An aspartate on a loop of a bacterial MaoC family dehydratase lies near a tyrosine and two histidines, forming a polar patch beside an exposed β-strand. This enzyme is the target, and the starting design is a 68-residue minibinder. All structures and binding outcomes here are computed predictions, and none has been measured.

Target sequence: MNVKRINDFKIGDKEFFSKTISESDVYLYAGVTGDLAPHHVNADYAKGTRFQERIAHGLLIAGVMSSALTKLVAPGAVTLSHEVFFLAPVYFGDTVYAEVEVKEVDLEKRVLIIRTVVRNQNGVMVLDGSAVEKFPKAAREEKDAR

Starting binder sequence: MILGVEVRYRNENGDEEVITASVEIDDDDDDDDDDVAEAWLELIRIANRLQNRIDGPVRIRFYREEDN

Modelled complex:
């Protein structure tokens, strides 16, 4: 198993993930979370909203973005926090492009600060955020130090 | 261990509002992985409900804090 360590990273390291958001994705998320708000699941209702169509849950998009975060830091990292700012709606059929980039490396605290961004197919930023990932010492490293 | 969520948004007056929820988990127990997963799901549900009621930009922060 290739466990990642804090020393494996530098500022500017990036990972990417993209996916088209389907009706199935949204309804599966709604079922799992219980979030059945009508602007997500009722097309007739959504016509009357400022969105004019059904939209994906913001946190579904954050979950999709976490695929890029996982590529970057797993296995080995424990997420201490993830802050996301939702900037624009994502509609059914939109394609989202996630990019995560190491902005800070703290070797003493064994922590990365990672910017997390998602854009749609038109280049519109739909999500901007920041993740804090900690790389605790592995049990194997502790044994070798004894 | 504490798992939490903060939801930040601006109200009708332009003032920033912050709503926080958290779950404390005893991580000395062997079955704390199930407790952690259940806690995150509940925090996600809270965040979803708040986001659905907020008109405009929302910032959501999930976090964990160790006991030490």
């Amino acid at each position: 198993m290739n466990v990642k360590r804090i020393n494996d990273f530098k500022i500017g390291d990036k990972e990417f993930f993209s996916k088209t958001i389907s009706e199935s994705d949204v309804y599966l998320y709604a079922g799992v979370t219980g979030d059945l708000a009508p602007h997500h699941v009722n097309a007739d209702y959504a016509k009357g909203t400022r969105f004019q169509e059904r939209i994906a849950h913001g946190l579904l998009i954050a979950g999709v973005m976490s695929s890029a975060l996982t590529k970057l830091v797993a296995p080995g990292a424990v997420t201490l926090s993830h802050e996301v700012f939702f900037l624009a709606p994502v509609y059914f059929g939109d394609t989202v492009y996630a990019e995560v980039e190491v902005k800070e490396v703290d070797l003493e605290k064994r922590v990365l600060i990672i910017r997390t961004v998602v854009r749609n197919q038109n280049g519109v930023m739909v999500l901007d955020g920041s993740a804090v990932e900690k790389f605790p010492k592995a049990a194997r490293e502790e044994k070798d130090a004894r | 261990m504490i798992l939490g969520v903060e939801v930040r948004y601006r109200n009708e007056n332009g003032d920033e509002e912050v709503i926080t929820a958290s779950v404390e988990i005893d991580d000395d127990d062997d079955d704390d992985d199930d407790d952690v997963a259940e806690a995150w799901l509940e925090l996600i549900r809270i965040a979803n409900r708040l986001q659905n009621r907020i008109d405009g930009p929302v910032r959501i922060r999930f976090y964990r804090e160790e006991d030490n």

In the starting model, the binder's first helix faces the target's Y29, T33, D35, H39 and H40. Its third strand pairs with the target's strand from L80 to F86 through backbone hydrogen bonds. Each variant is built on the current lead and compared with it.

Where N48→S and Q51→H are made in the helix, the binder's predicted affinity climbs. N48 hydrogen-bonds to the target's Y29 and rests against D35, whereas the shorter serine hydrogen-bonds to both. H51 lies against the target's F86, as the glutamine did, but offers it a flat ring. Either change could help, and both pass into the new lead.

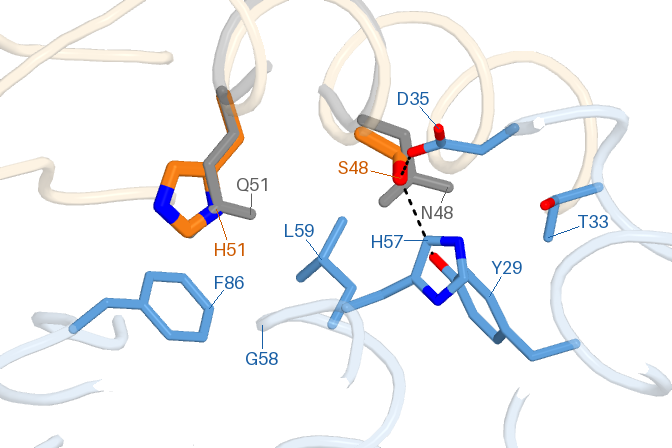
N48→S and Q51→H near the target's Y29, D35 and F86, with old side chains in gray, new ones in orange and target residues in blue. Throughout, dashed lines are the polar contacts of just the one model drawn; the description keeps to bonds found in a majority of the models.

In the presence of I44→L and R45→H, modelled binding appears greatly diminished. The binder can no longer be placed reliably. In the lead, helix residue I44 only grazes the target, while R45 lies on the target's T33 and hydrogen-bonds to its backbone. Histidine may be too short to do the same, though the leucine could also contribute.

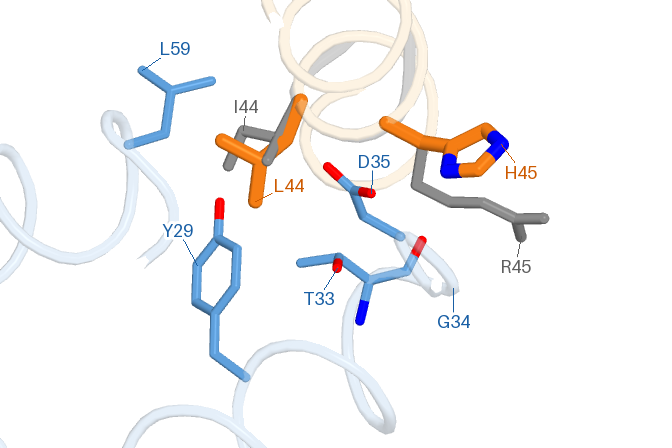
R45→H and I44→L beside the target's Y29, T33 and G34.

For the variant with S48→N, N52→D and R64→Q, the computed strength of binding shrinks sharply. No dependable complex emerges. The binder's N52 hydrogen-bonds to the target's D35, H39 and H40, so an aspartate here would probably put two negative charges together. The variant also gives up S48 and shortens strand residue 64, whose arginine covers the target's V78 and L80.

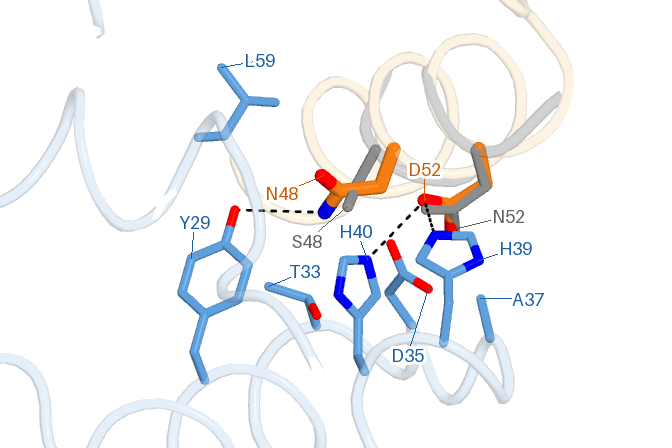
N52→D and S48→N near the target's Y29, D35, H39 and H40.

The likely effect of R49→I, N52→S and R61→K is that binding gets stronger. On the helix, R49 hardly reaches the target's D35, but the compact isoleucine settles against both G34 and D35. S52 keeps hydrogen bonds to the target's D35 and H40 while letting go of A37 and H39, and S48 now also nestles against Y29. On the strand, K61 meets the target's E83 as the arginine did. A closer fit of helix to loop may explain the gain. All three substitutions join the current lead.

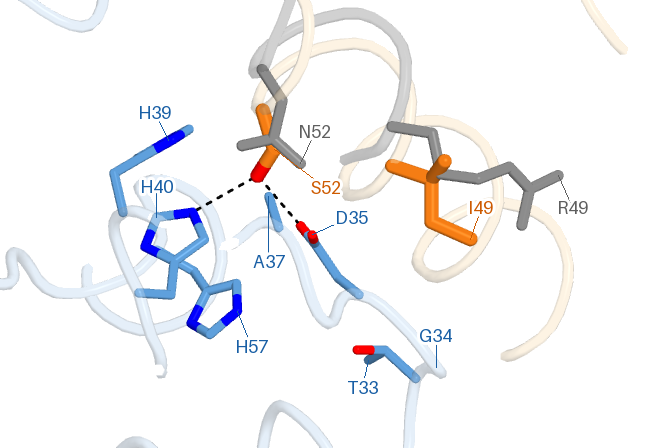
N52→S and R49→I beside the target's G34, D35, H39 and H40.

In the variant with I49→Y and R59→N, predicted recognition of the target is poorer. The tyrosine loses isoleucine's fit against the target's loop and only brushes D35. On the binder's strand, N59 still touches the target's E83 and F85, but a neutral hydrogen bond replaces the salt bridge to E83. Either loss could matter, and the lead stands.

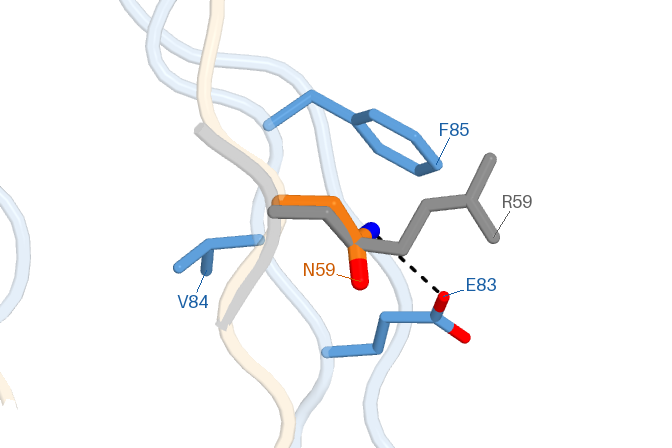
R59→N opposite the target's E83, V84 and F85.

Where I49→Q, V58→F and F62→N are made, expected affinity falls steeply. The model finds no convincing arrangement of the two proteins. In the lead, the binder's V58 and F62 make backbone bonds to the target's F86 and H82, and F62 also leans on the target's L59. Asparagine is a poor partner for leucine and favors strands less, but the extra bulk at 58 or the loss of I49 could also be responsible.

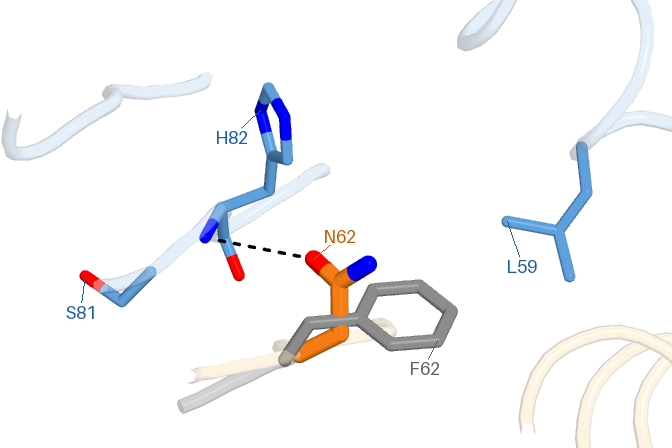
F62→N near the target's L59, S81 and H82.

In the presence of S48→H and I49→P, predicted binding appears much weaker. The binder's position becomes uncertain. Histidine may crowd the space where serine links the target's Y29 and D35. Proline lacks a backbone NH and tends to kink a helix, which could disturb this whole face of the binder.

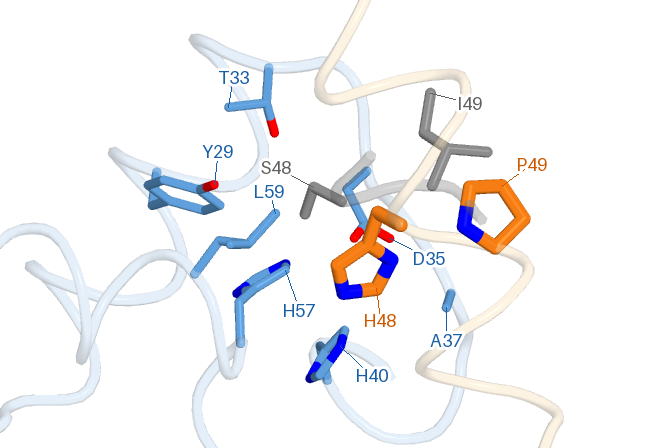
S48→H and I49→P beside the target's Y29, T33 and D35.

For the variant with S52→N and G56→A, the modelled strength of binding shrinks. Asparagine recovers its contacts with the target's A37 and H39, yet the binder's I49 slips off G34. In the binder's loop, G56 just skims the target's R50, and alanine makes no lasting contact. The larger residue at 52 may displace the helix, or the loop may need glycine's flexibility. Extra contacts at one position do not guarantee a better design.

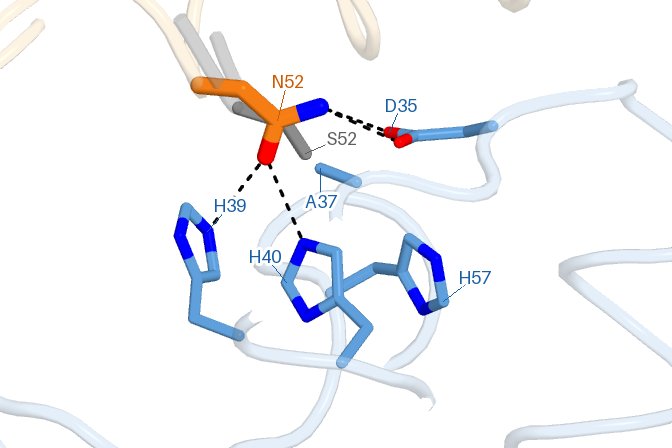
S52→N facing the target's D35, A37, H39 and H40.

The likely effect of A47→Y and D55→E is that binding gets far weaker. No trustworthy binding mode remains. Helix residue A47 sits just within reach of the target's L59, where a tyrosine may not fit. In the binder's loop, D55 forms a salt bridge with the target's R50, and glutamate keeps the charge but alters the reach.

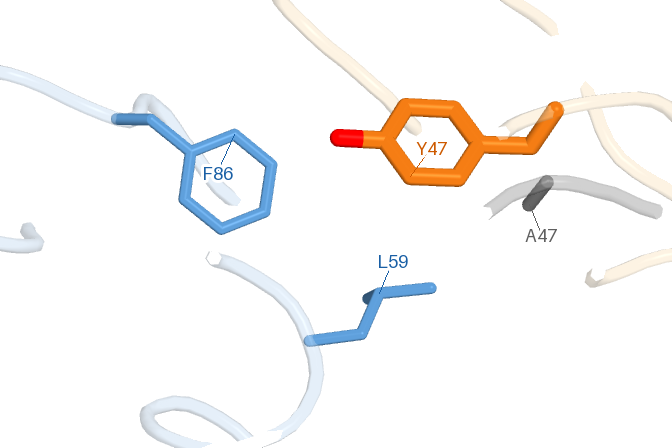
A47→Y near the target's L59 and F86.

In the variant with I49→N, S52→M and R59→M, computed recognition of the target is much poorer. N49 leaves the target's loop. M52 touches the target's A37 but cannot replace serine's hydrogen bonds to D35 and H40, and M59 lacks the charge to pair with E83. The binder's S48 and I60 also lose the target's Y29 and L59, respectively. A new contact between the binder's L41 and the target's T33 evidently does not compensate.

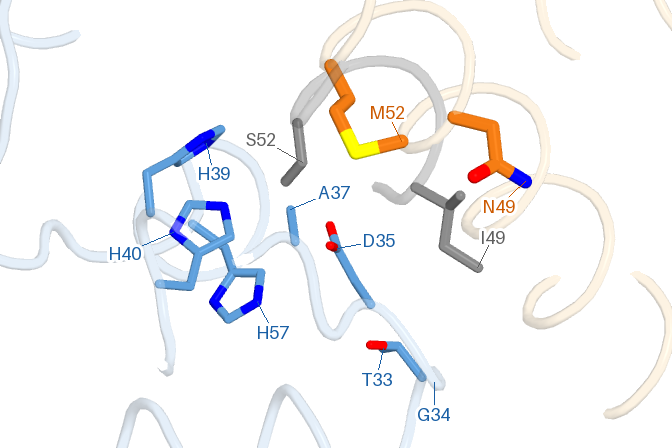
S52→M and I49→N beside the target's G34, D35, A37 and H40.

Where R45→L and Y63→R are made, predicted affinity drops a long way. L45 rests on the target's G34 and D35, and the hydrogen bond to the T33 backbone disappears. The binder's S48 loses Y29 and its I49 loses G34, which suggests that R45 helps to position the helix. On the strand, R63 does gain contact with the target's S81, which tyrosine scarcely touches.

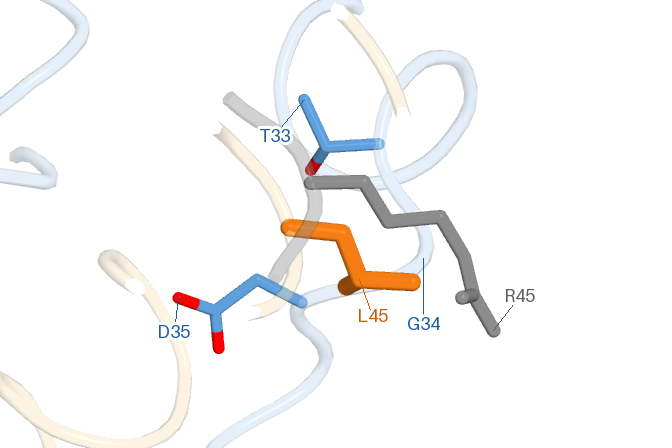
R45→L next to the target's T33, G34 and D35.

In the presence of S48→G, D55→N and F62→S, modelled binding appears severely diminished. Glycine has no hydroxyl for the target's Y29 and D35, and the neutral N55 parts from R50. S62 keeps its backbone bond to the target's H82 but no longer reaches L59. The binder's I49 and S52 also release D35, so the damage seems to spread beyond the substituted positions.

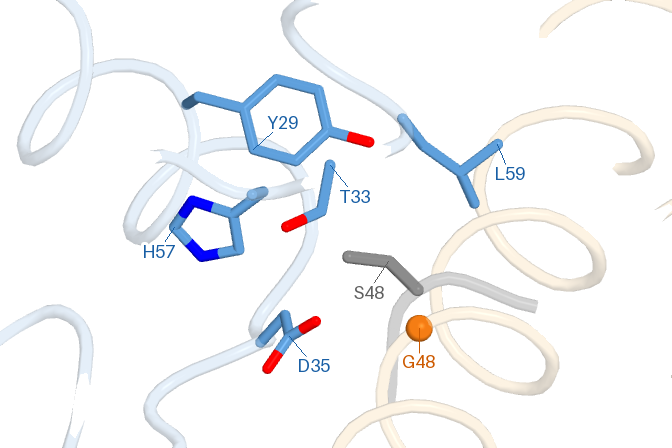
S48→G near the target's Y29, D35 and L59.

For the variant with R45→L, H51→D and F62→Y, the expected strength of binding shrinks drastically. The predicted placement is too uncertain to read contacts from. Leucine removes the side chain that bonds to the target's T33, aspartate would bring a charge to the F86 ring, and tyrosine adds a hydroxyl near the target's nonpolar L59. Their effects cannot be separated.

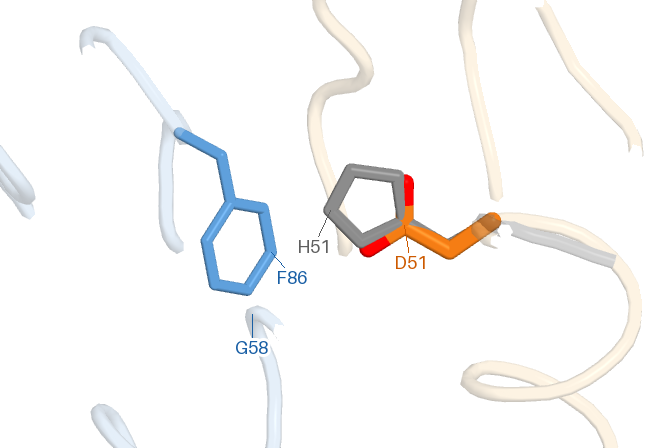
H51→D near the target's G58 and F86, with the variant overlaid on the lead's pose.

The likely effect of A47→V and R64→N is that binding gets weaker. V47 gains contact with the target's L59, but the binder's I60 loses it, so one contact may simply displace another. N64 keeps its backbone bond and contact with the target's L80 but falls short of V78. Arginine's long chain plausibly serves as a nonpolar surface here.

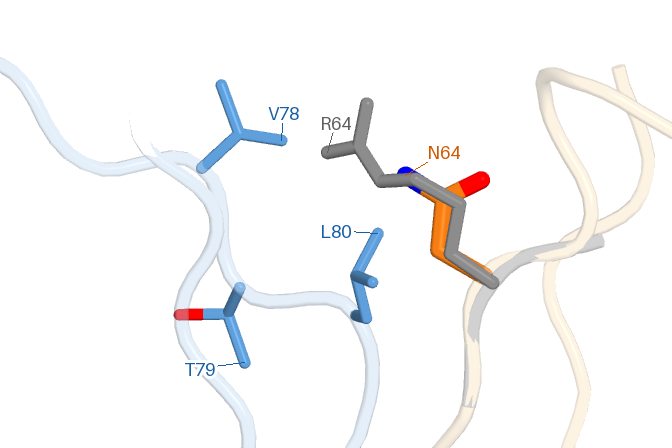
R64→N beside the target's V78, T79 and L80.

In the variant with R45→L, S48→H and F62→N, predicted recognition of the target is far poorer. The binder has no well-defined position. Each substitution has already appeared in a variant that fared badly, and together they remove the side chains that meet the target's T33, Y29, D35 and L59.

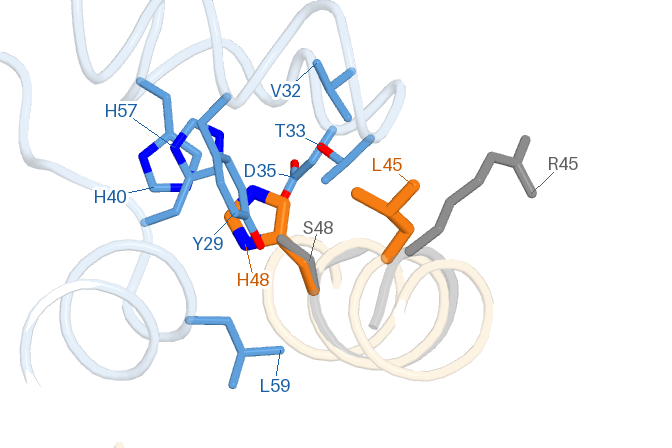
S48→H and R45→L near the target's Y29, T33 and D35, with the variant overlaid on the lead's pose.

Where H51→V, K61→Q and Y63→L are made, computed affinity slips badly. V51 still meets the target's F86, and L63 stays as peripheral as the tyrosine. The neutral Q61 largely withdraws from the target's E83, and the binder's V58 loses its backbone bond to F86, although I60 and F62 gain contact with the target's V84 and H82. Fraying at one end of the strand pairing may contribute, but these modest shifts do not fully explain so large a drop.

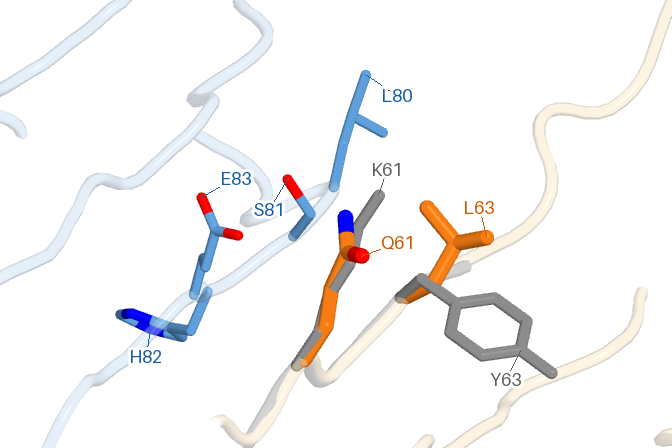
K61→Q and Y63→L opposite the target's L80, S81, H82 and E83.

The best design overall carries N48→S, R49→I, Q51→H, N52→S and R61→K. It is predicted to bind far better than the starting design, and its interface is modelled with confidence.

Final binder sequence: MILGVEVRYRNENGDEEVITASVEIDDDDDDDDDDVAEAWLELIRIASILHSRIDGPVRIKFYREEDN

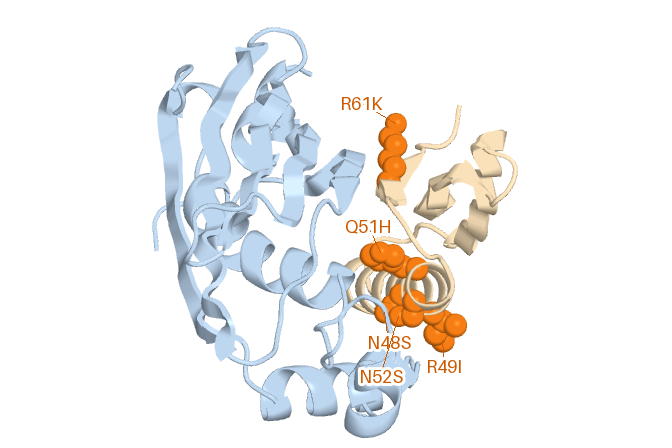
The final complex, with the target in pale blue, the binder in pale orange and the side chains that differ from the start as orange spheres.

Every variant combines substitutions, so the preferences at single positions are inferences. On the binder's helix, the predictions favor small hydroxyl side chains at 48 and 52, which hydrogen-bond to the target's D35 and to Y29 and H40, respectively. They also favor a compact nonpolar residue at 49 against G34 and D35, arginine at 45 for the T33 backbone, and histidine at 51 against F86. In the following loop, aspartate at 55 suits the target's R50.

Along the strand, the predictions favor unbroken backbone pairing of binder positions 58, 60, 62 and 64 with the target's F86, V84, H82 and L80. Nonpolar I60 and F62 cover the target's L59, positive side chains at 59 and 61 face E83, and a long side chain at 64 reaches V78. The modelled results argue against added bulk at binder positions 47, 48 and 52, negative charge at 51 or 52, proline in the helix, polar replacements for F62, and removing the charges that face the target's R50 and E83.